# Mutating a minibinder against a pentapeptide repeat protein

The target was a pentapeptide repeat-containing protein from Microbacterium.

Target sequence: MARSSTPLAPRISAPDLPATLDPATLRPRIEVIAALVEGLSGEVDASNAHLSESVLRDVDVARLDLSRSRLVDVDIQELRGVEINGRETRWQTVRVTGGRVATLDLSRSSLSGVEFRGLRVDYLTLAGCDAFDVLFVDCIIGSLDAPQAKLGRVAFEGCRVDDVDNRGWKIEHVDLRGLDAVRYLDMAGLRGATMGDQQVTALGRHFAAAVGVDVRD

Starting binder, 63 residues: GIDIDIRIIPFEGETPNKIYILIHIRVYPDGDLSDYFTITITIEIDLDSDDGPKIDIRITVRR

The site spanned the target's strands and adjoining loops. It combined an uncharged patch (V82, A102, T103, Y123) with acidic residues such as D122, D145 and D162, and arginines such as R87, R100 and R167. The binder met it mainly through strands 1 and 2.

All structures and binding changes here were computed from predicted interfaces, not measured. Each variant was made from the best design so far, called the baseline, and compared with it.

## The binder's strands

Carrying R26→I and T38→K, the binder was predicted to bind far worse than the baseline. Binder R26, on strand 2, had formed a salt bridge with target D145, while T38, on strand 3, only grazed target R87. The variant could not be placed reliably. Losing the bridge or bringing lysine near an arginine could each have hurt.

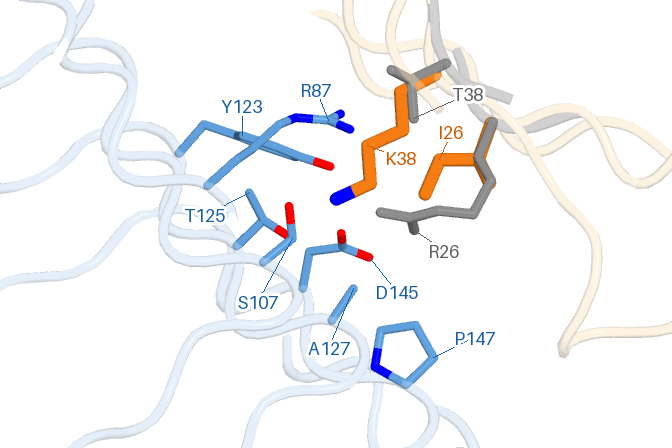
T38→K and R26→I on the baseline pose near target R87 and D145, with old side chains gray, new ones orange and target residues blue. Dashes in these pictures mark polar contacts in a single prediction; only those that persist from model to model count as bonds in the text.

The I9→N, H24→M variant's predicted binding fell far below the baseline's. Binder I9, on strand 1, had rested against target D122. Binder H24, on strand 2, had hydrogen-bonded to target T103 and lain against Y123. No dependable pose emerged. Methionine is a poor substitute for histidine's polar ring, though I9→N may have contributed too.

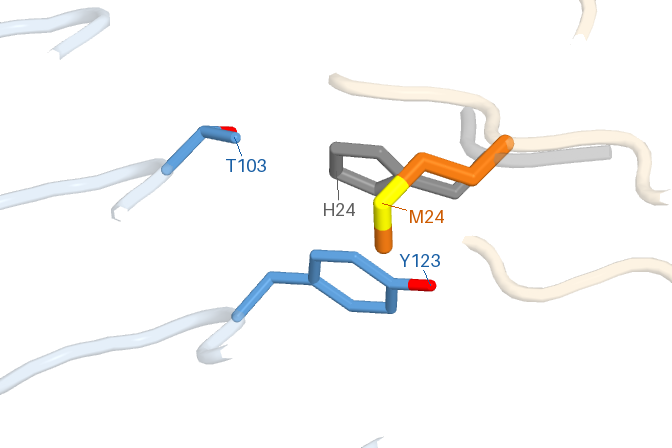
H24→M on the baseline pose, beside target T103 and Y123.

## Contacts with the target's arginines

Our model estimated that E12→D with R62→D left binding about unchanged. Shortening binder loop residue E12 removed its salt bridge to target R100. On strand 4, binder R62 had paired with target E83 while sitting against the like-charged R87; aspartate instead bridged to target R87 and R108. Gains and losses may have cancelled, and neither mutation was kept.

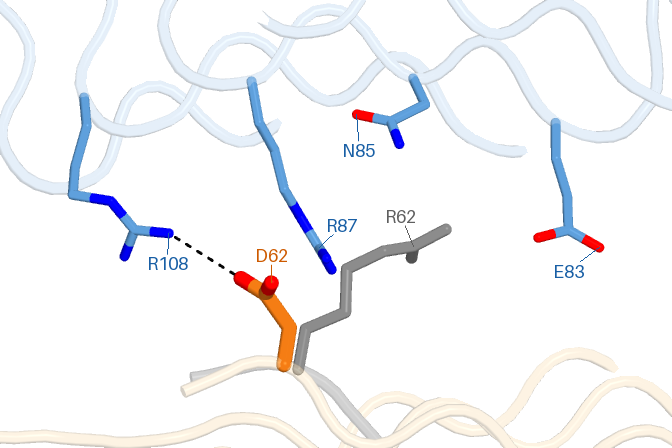
R62→D among target E83, N85, R87 and R108.

E12→W with R58→Y yielded a binder expected to grip the target less firmly than the baseline. Tryptophan gave up the bridge to target R100. Tyrosine, on strand 4, still touched target R63 without the charge repulsion, but lost a bridge to target E43. Elsewhere, binder F11 met target D122, and binder D3 lost its bridge to target R167. The lost charge pairs plausibly outweighed the gains.

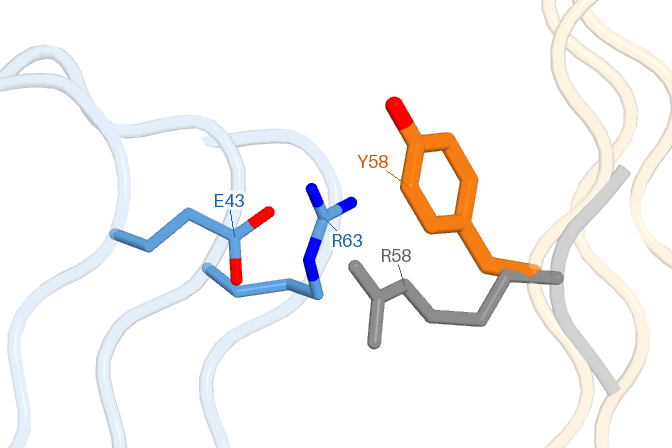
R58→Y beside target E43 and R63.

Carrying D3→N, the binder was predicted to bind much like the baseline. Binder D3, on strand 1, had bridged to target R167 while lying near the negative D165. Asparagine made no lasting contact, so an attraction and a repulsion disappeared together, perhaps offsetting each other. D3 was retained.

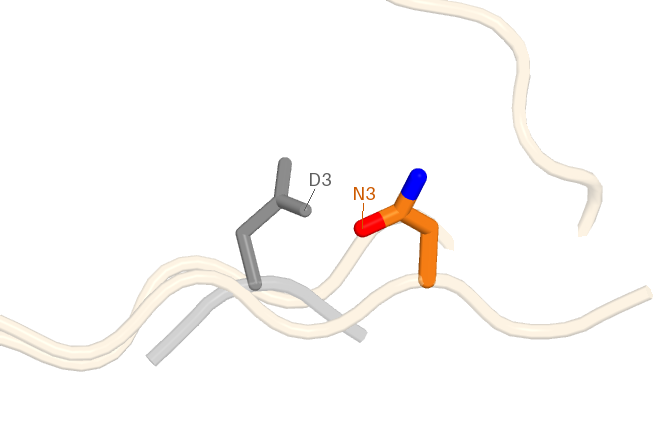
D3→N, with the earlier binder laid onto the variant's pose.

## The uncharged patch and the binder's loops

The L22→Q, T42→V variant's modelled binding greatly underperformed the baseline's. Binder L22, on strand 2, had covered target A102, whereas T42, on strand 3, only brushed target V82. The variant's placement was uncertain. A polar amide would suit alanine's methyl group less well than leucine does, although this pair did not isolate that effect.

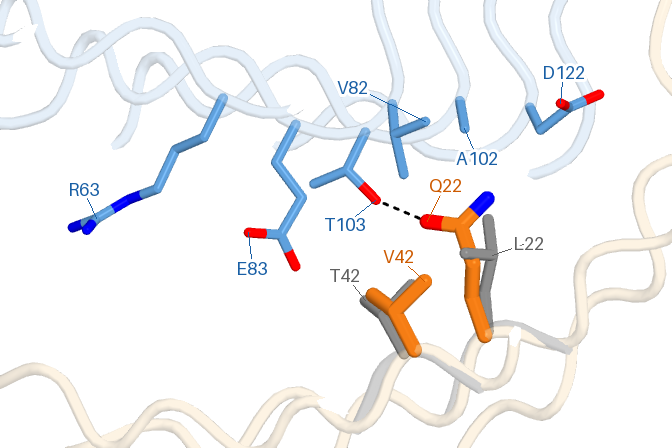
L22→Q and T42→V near target V82, E83, A102 and T103.

Our model estimated that L33→P sharply diminished binding. Binder L33 had reached from a loop to lie against target Q148 and R167, but proline only skimmed Q148. Leucine's length probably let it meet the carbon stems of those side chains, and proline may also have constrained the loop.

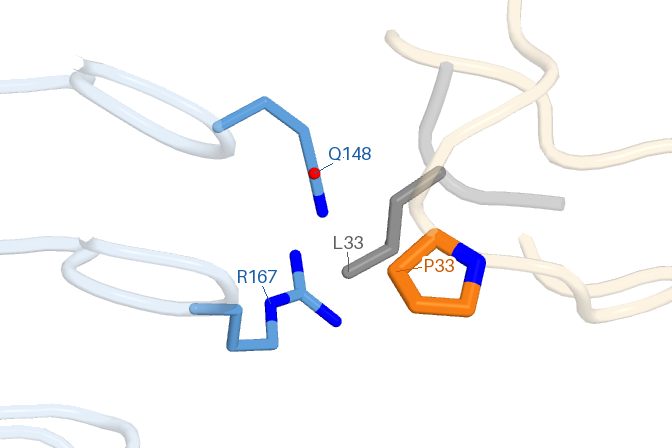
L33→P beside target Q148 and R167.

F11→S yielded a binder predicted to grip the target more firmly than the baseline. Neither side chain at this loop position made steady contact, but neighbouring binder E12 gained a salt bridge with target R80. The benefit therefore looked indirect, perhaps because a small polar residue let the loop settle differently. This variant became the baseline.

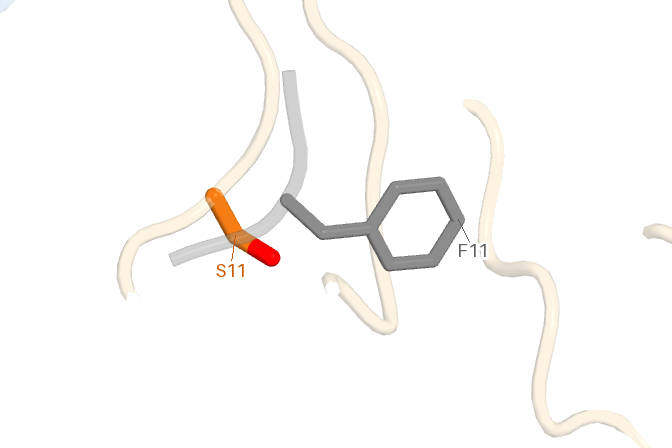
F11→S in the binder, with no target residue near enough to draw.

## Strand 1, strand 2 and their loops

Carrying D5→S, the binder was expected to bind far worse than the new baseline. Binder D5, on strand 1, had leaned on target Y123 and hydrogen-bonded to S143. Serine preserved the tyrosine contact but not the bond, suggesting that the position needed aspartate's reach or its stronger hydrogen-bond acceptor.

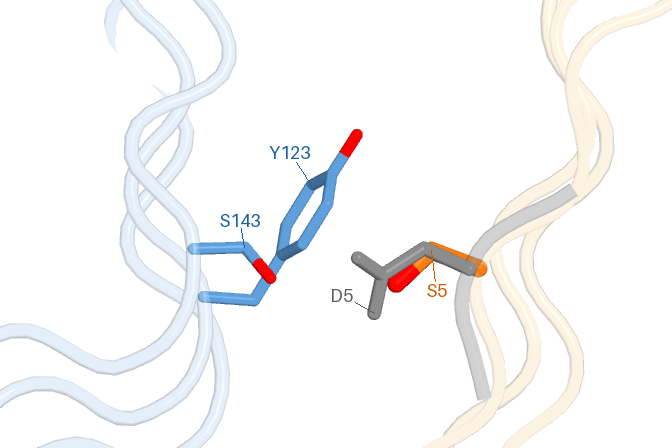
D5→S beside target Y123 and S143.

The E12→V variant's computed binding underperformed the baseline's. Binder E12 had bridged to target R80 and touched R100; valine offered only a backbone hydrogen bond to R100. Strand 1 contacts also changed, with binder D5 leaving target Y123 and replacing binder D3 as the partner of target R167. An acid in this loop seemed useful, consistent with the earlier pairs, in which aspartate fared better than tryptophan.

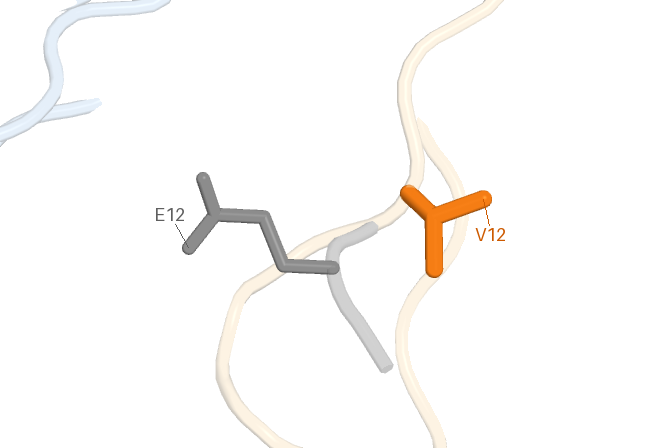
E12→V, with the earlier binder superimposed on the variant's pose.

Our model estimated that D3→S with L22→S greatly weakened binding. No reliable pose replaced the one in which binder D3 met target R167 and binder L22 covered target A102. Because removing D3's charge had been tolerated earlier, the loss of leucine's nonpolar bulk was the likelier cause, though serine was not tested alone at either position.

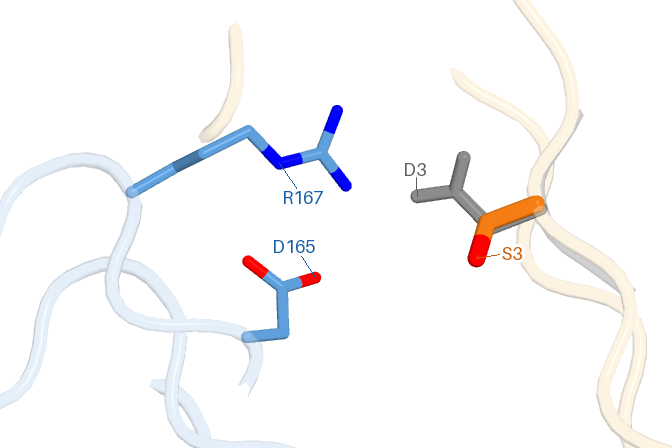
D3→S near target D165 and R167.

H24→N yielded a binder modelled to hold the target far less firmly than the baseline. Asparagine still touched target Y123 but lost histidine's hydrogen bond and packing with T103. New contacts between binder Y36 and target R108 did not compensate. Polarity alone was apparently insufficient without the ring's size and geometry.

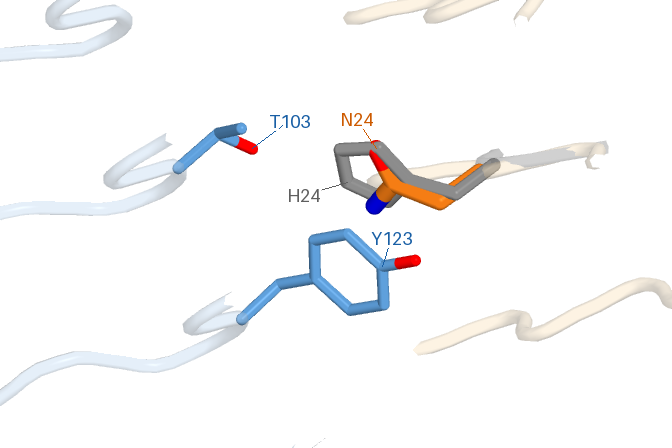
H24→N beside target T103 and Y123.

Carrying D5→L and T42→V, the binder was predicted to bind much worse than the baseline. Leucine stayed against target Y123 but could not hydrogen-bond to S143. Valine met target E83, and binder R7 lost its packing against target D122. The missing S143 bond echoed D5→S, although T42→V could have added to the damage.

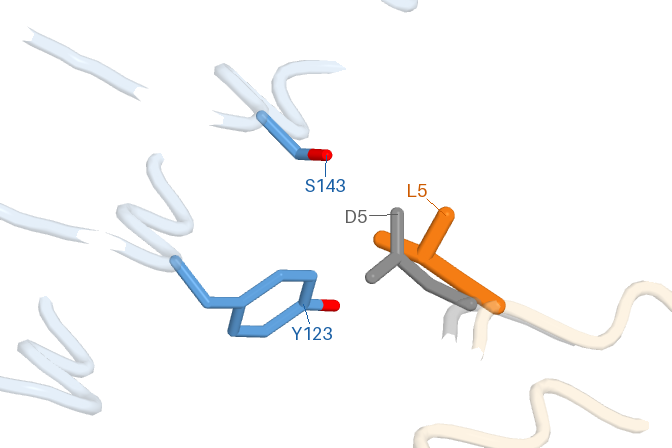
D5→L next to target Y123 and S143.

The L22→K variant's predicted binding lagged far behind the baseline's. With lysine replacing the leucine over target A102, the model found no convincing pose. Burying a charge against a nonpolar surface is costly, and a need for a hydrophobic side chain here would also fit the glutamine and serine variants.

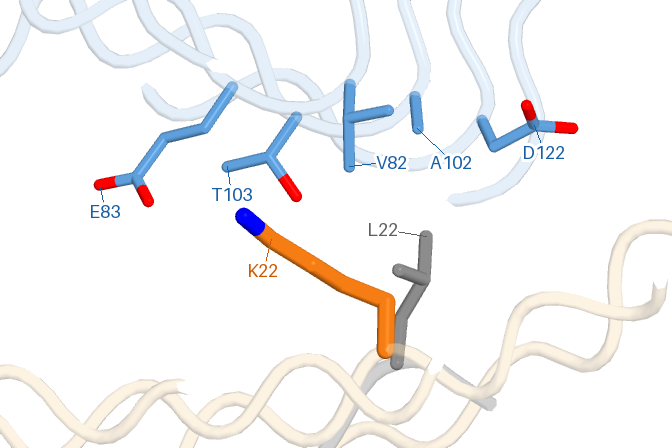
L22→K on the baseline pose, near target V82, A102 and T103.

Our model estimated that E12→K with L33→I severely reduced binding. Binder E12 had faced target R80 and R100, and binder L33 had rested on target Q148 and R167; the variant's own contacts could not be trusted. Lysine might have been repelled by the arginines, and isoleucine's earlier branch might have fitted poorly, but these effects were not separated.

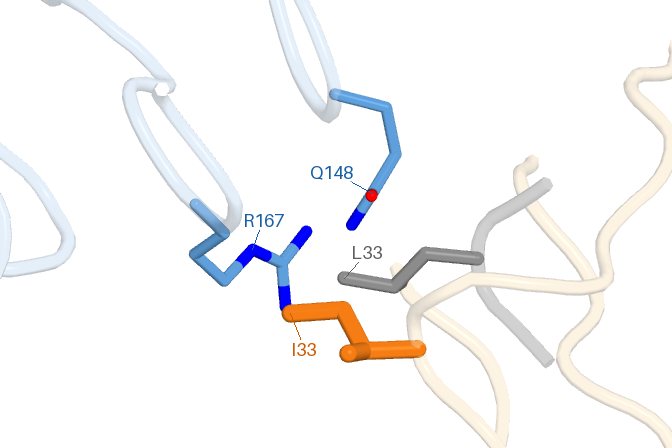
L33→I beside target Q148 and R167.

R26→S yielded a binder expected to grip far more loosely than the baseline. The salt bridge to target D145 vanished and the binder adopted a different pose, with serine only glancing off target R90 and Q92. Together with the earlier isoleucine variant, this suggested that the long, positive arginine helped set the binder's position.

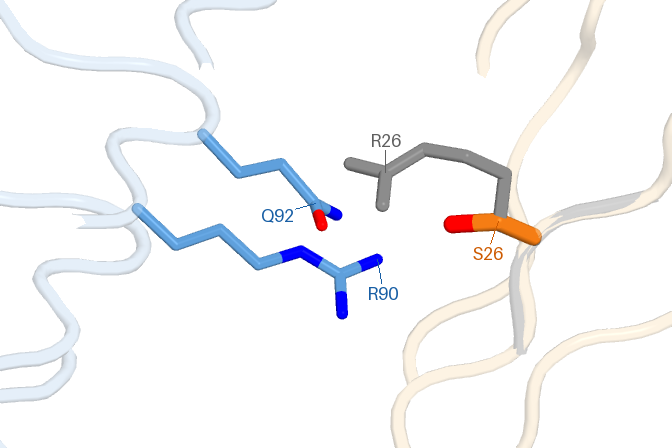
R26→S near target R90 and Q92, with the earlier binder laid onto the variant's pose.

## The loop facing target R100

Carrying T15→Y and D56→Y, the binder was predicted to bind better than the baseline. Neither original residue had touched the target consistently. Binder Y15, in the loop, now lay against target R100, as aromatic rings often do with arginine, while Y56 on strand 4 made no steady contact. Binder E14 took over E12's contacts with target R80 and R100, and binder I9 reached target A102. The contacts pointed toward Y15, but neither mutation was tested alone. Both entered the baseline.

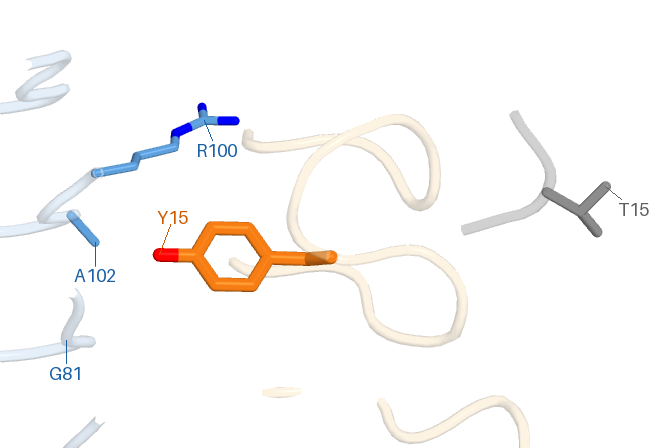
T15→Y near target G81, R100 and A102, with the earlier binder laid onto the variant's pose.

The G13→Y variant's modelled binding fell far short of that baseline's. Binder G13 had made no steady contact, whereas tyrosine spread across target G81, V82, R100, V101 and A102. The pose shifted, however: binder I9 met target Y123, while binder D5 left it and took over D3's bridge to target R167. The added bulk, or the loss of glycine's flexibility, may have pulled strand 1 out of place. The mutation was dropped.

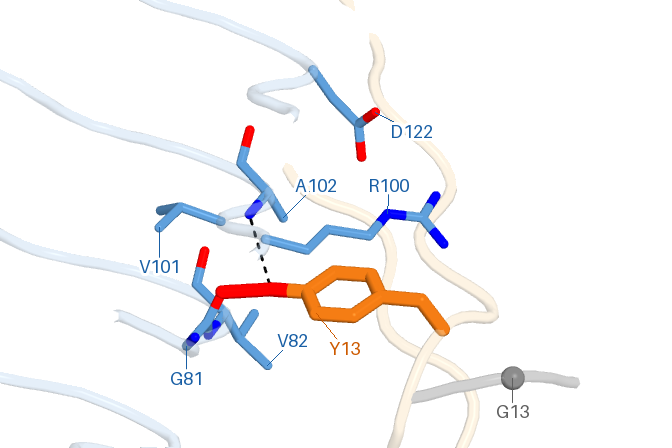
G13→Y among target G81, V82, R100, V101 and A102, with the earlier binder laid onto the variant's pose.

## The whole interface

The best design carried F11→S, T15→Y and D56→Y. It was predicted to bind far better than the start, and its interface was modelled with confidence.

Final sequence: GIDIDIRIIPSEGEYPNKIYILIHIRVYPDGDLSDYFTITITIEIDLDSDDGPKIYIRITVRR

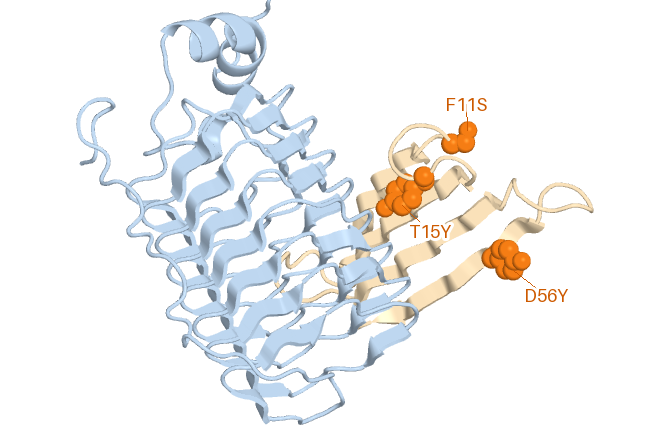
The final complex, with the target pale blue, the binder pale orange and the side chains from F11→S, T15→Y and D56→Y as orange spheres.

The predictions favored preserving the contacts of binder strands 1 and 2: an aspartate at position 5 to hydrogen-bond with target S143, a hydrophobic leucine at 22 over target A102, a histidine at 24 against target T103 and Y123, and an arginine at 26 to pair with target D145. They also favored leucine at loop position 33, against target Q148 and R167. Binder R7 engaged target D122, S143 and D162, but was never mutated.

Improvements came with changes in the binder loop spanning positions 11 to 15. There the predictions favored serine at 11, glycine at 13, an acid within reach of target R80, and probably an aromatic ring at 15 against target R100. Binder positions 3 and 62 appeared more forgiving. The changes to avoid were polar or charged residues over target A102, replacements that lost the bonds to target S143, T103 or D145, proline at binder position 33, and bulk that gained local contact while displacing the rest of the binder.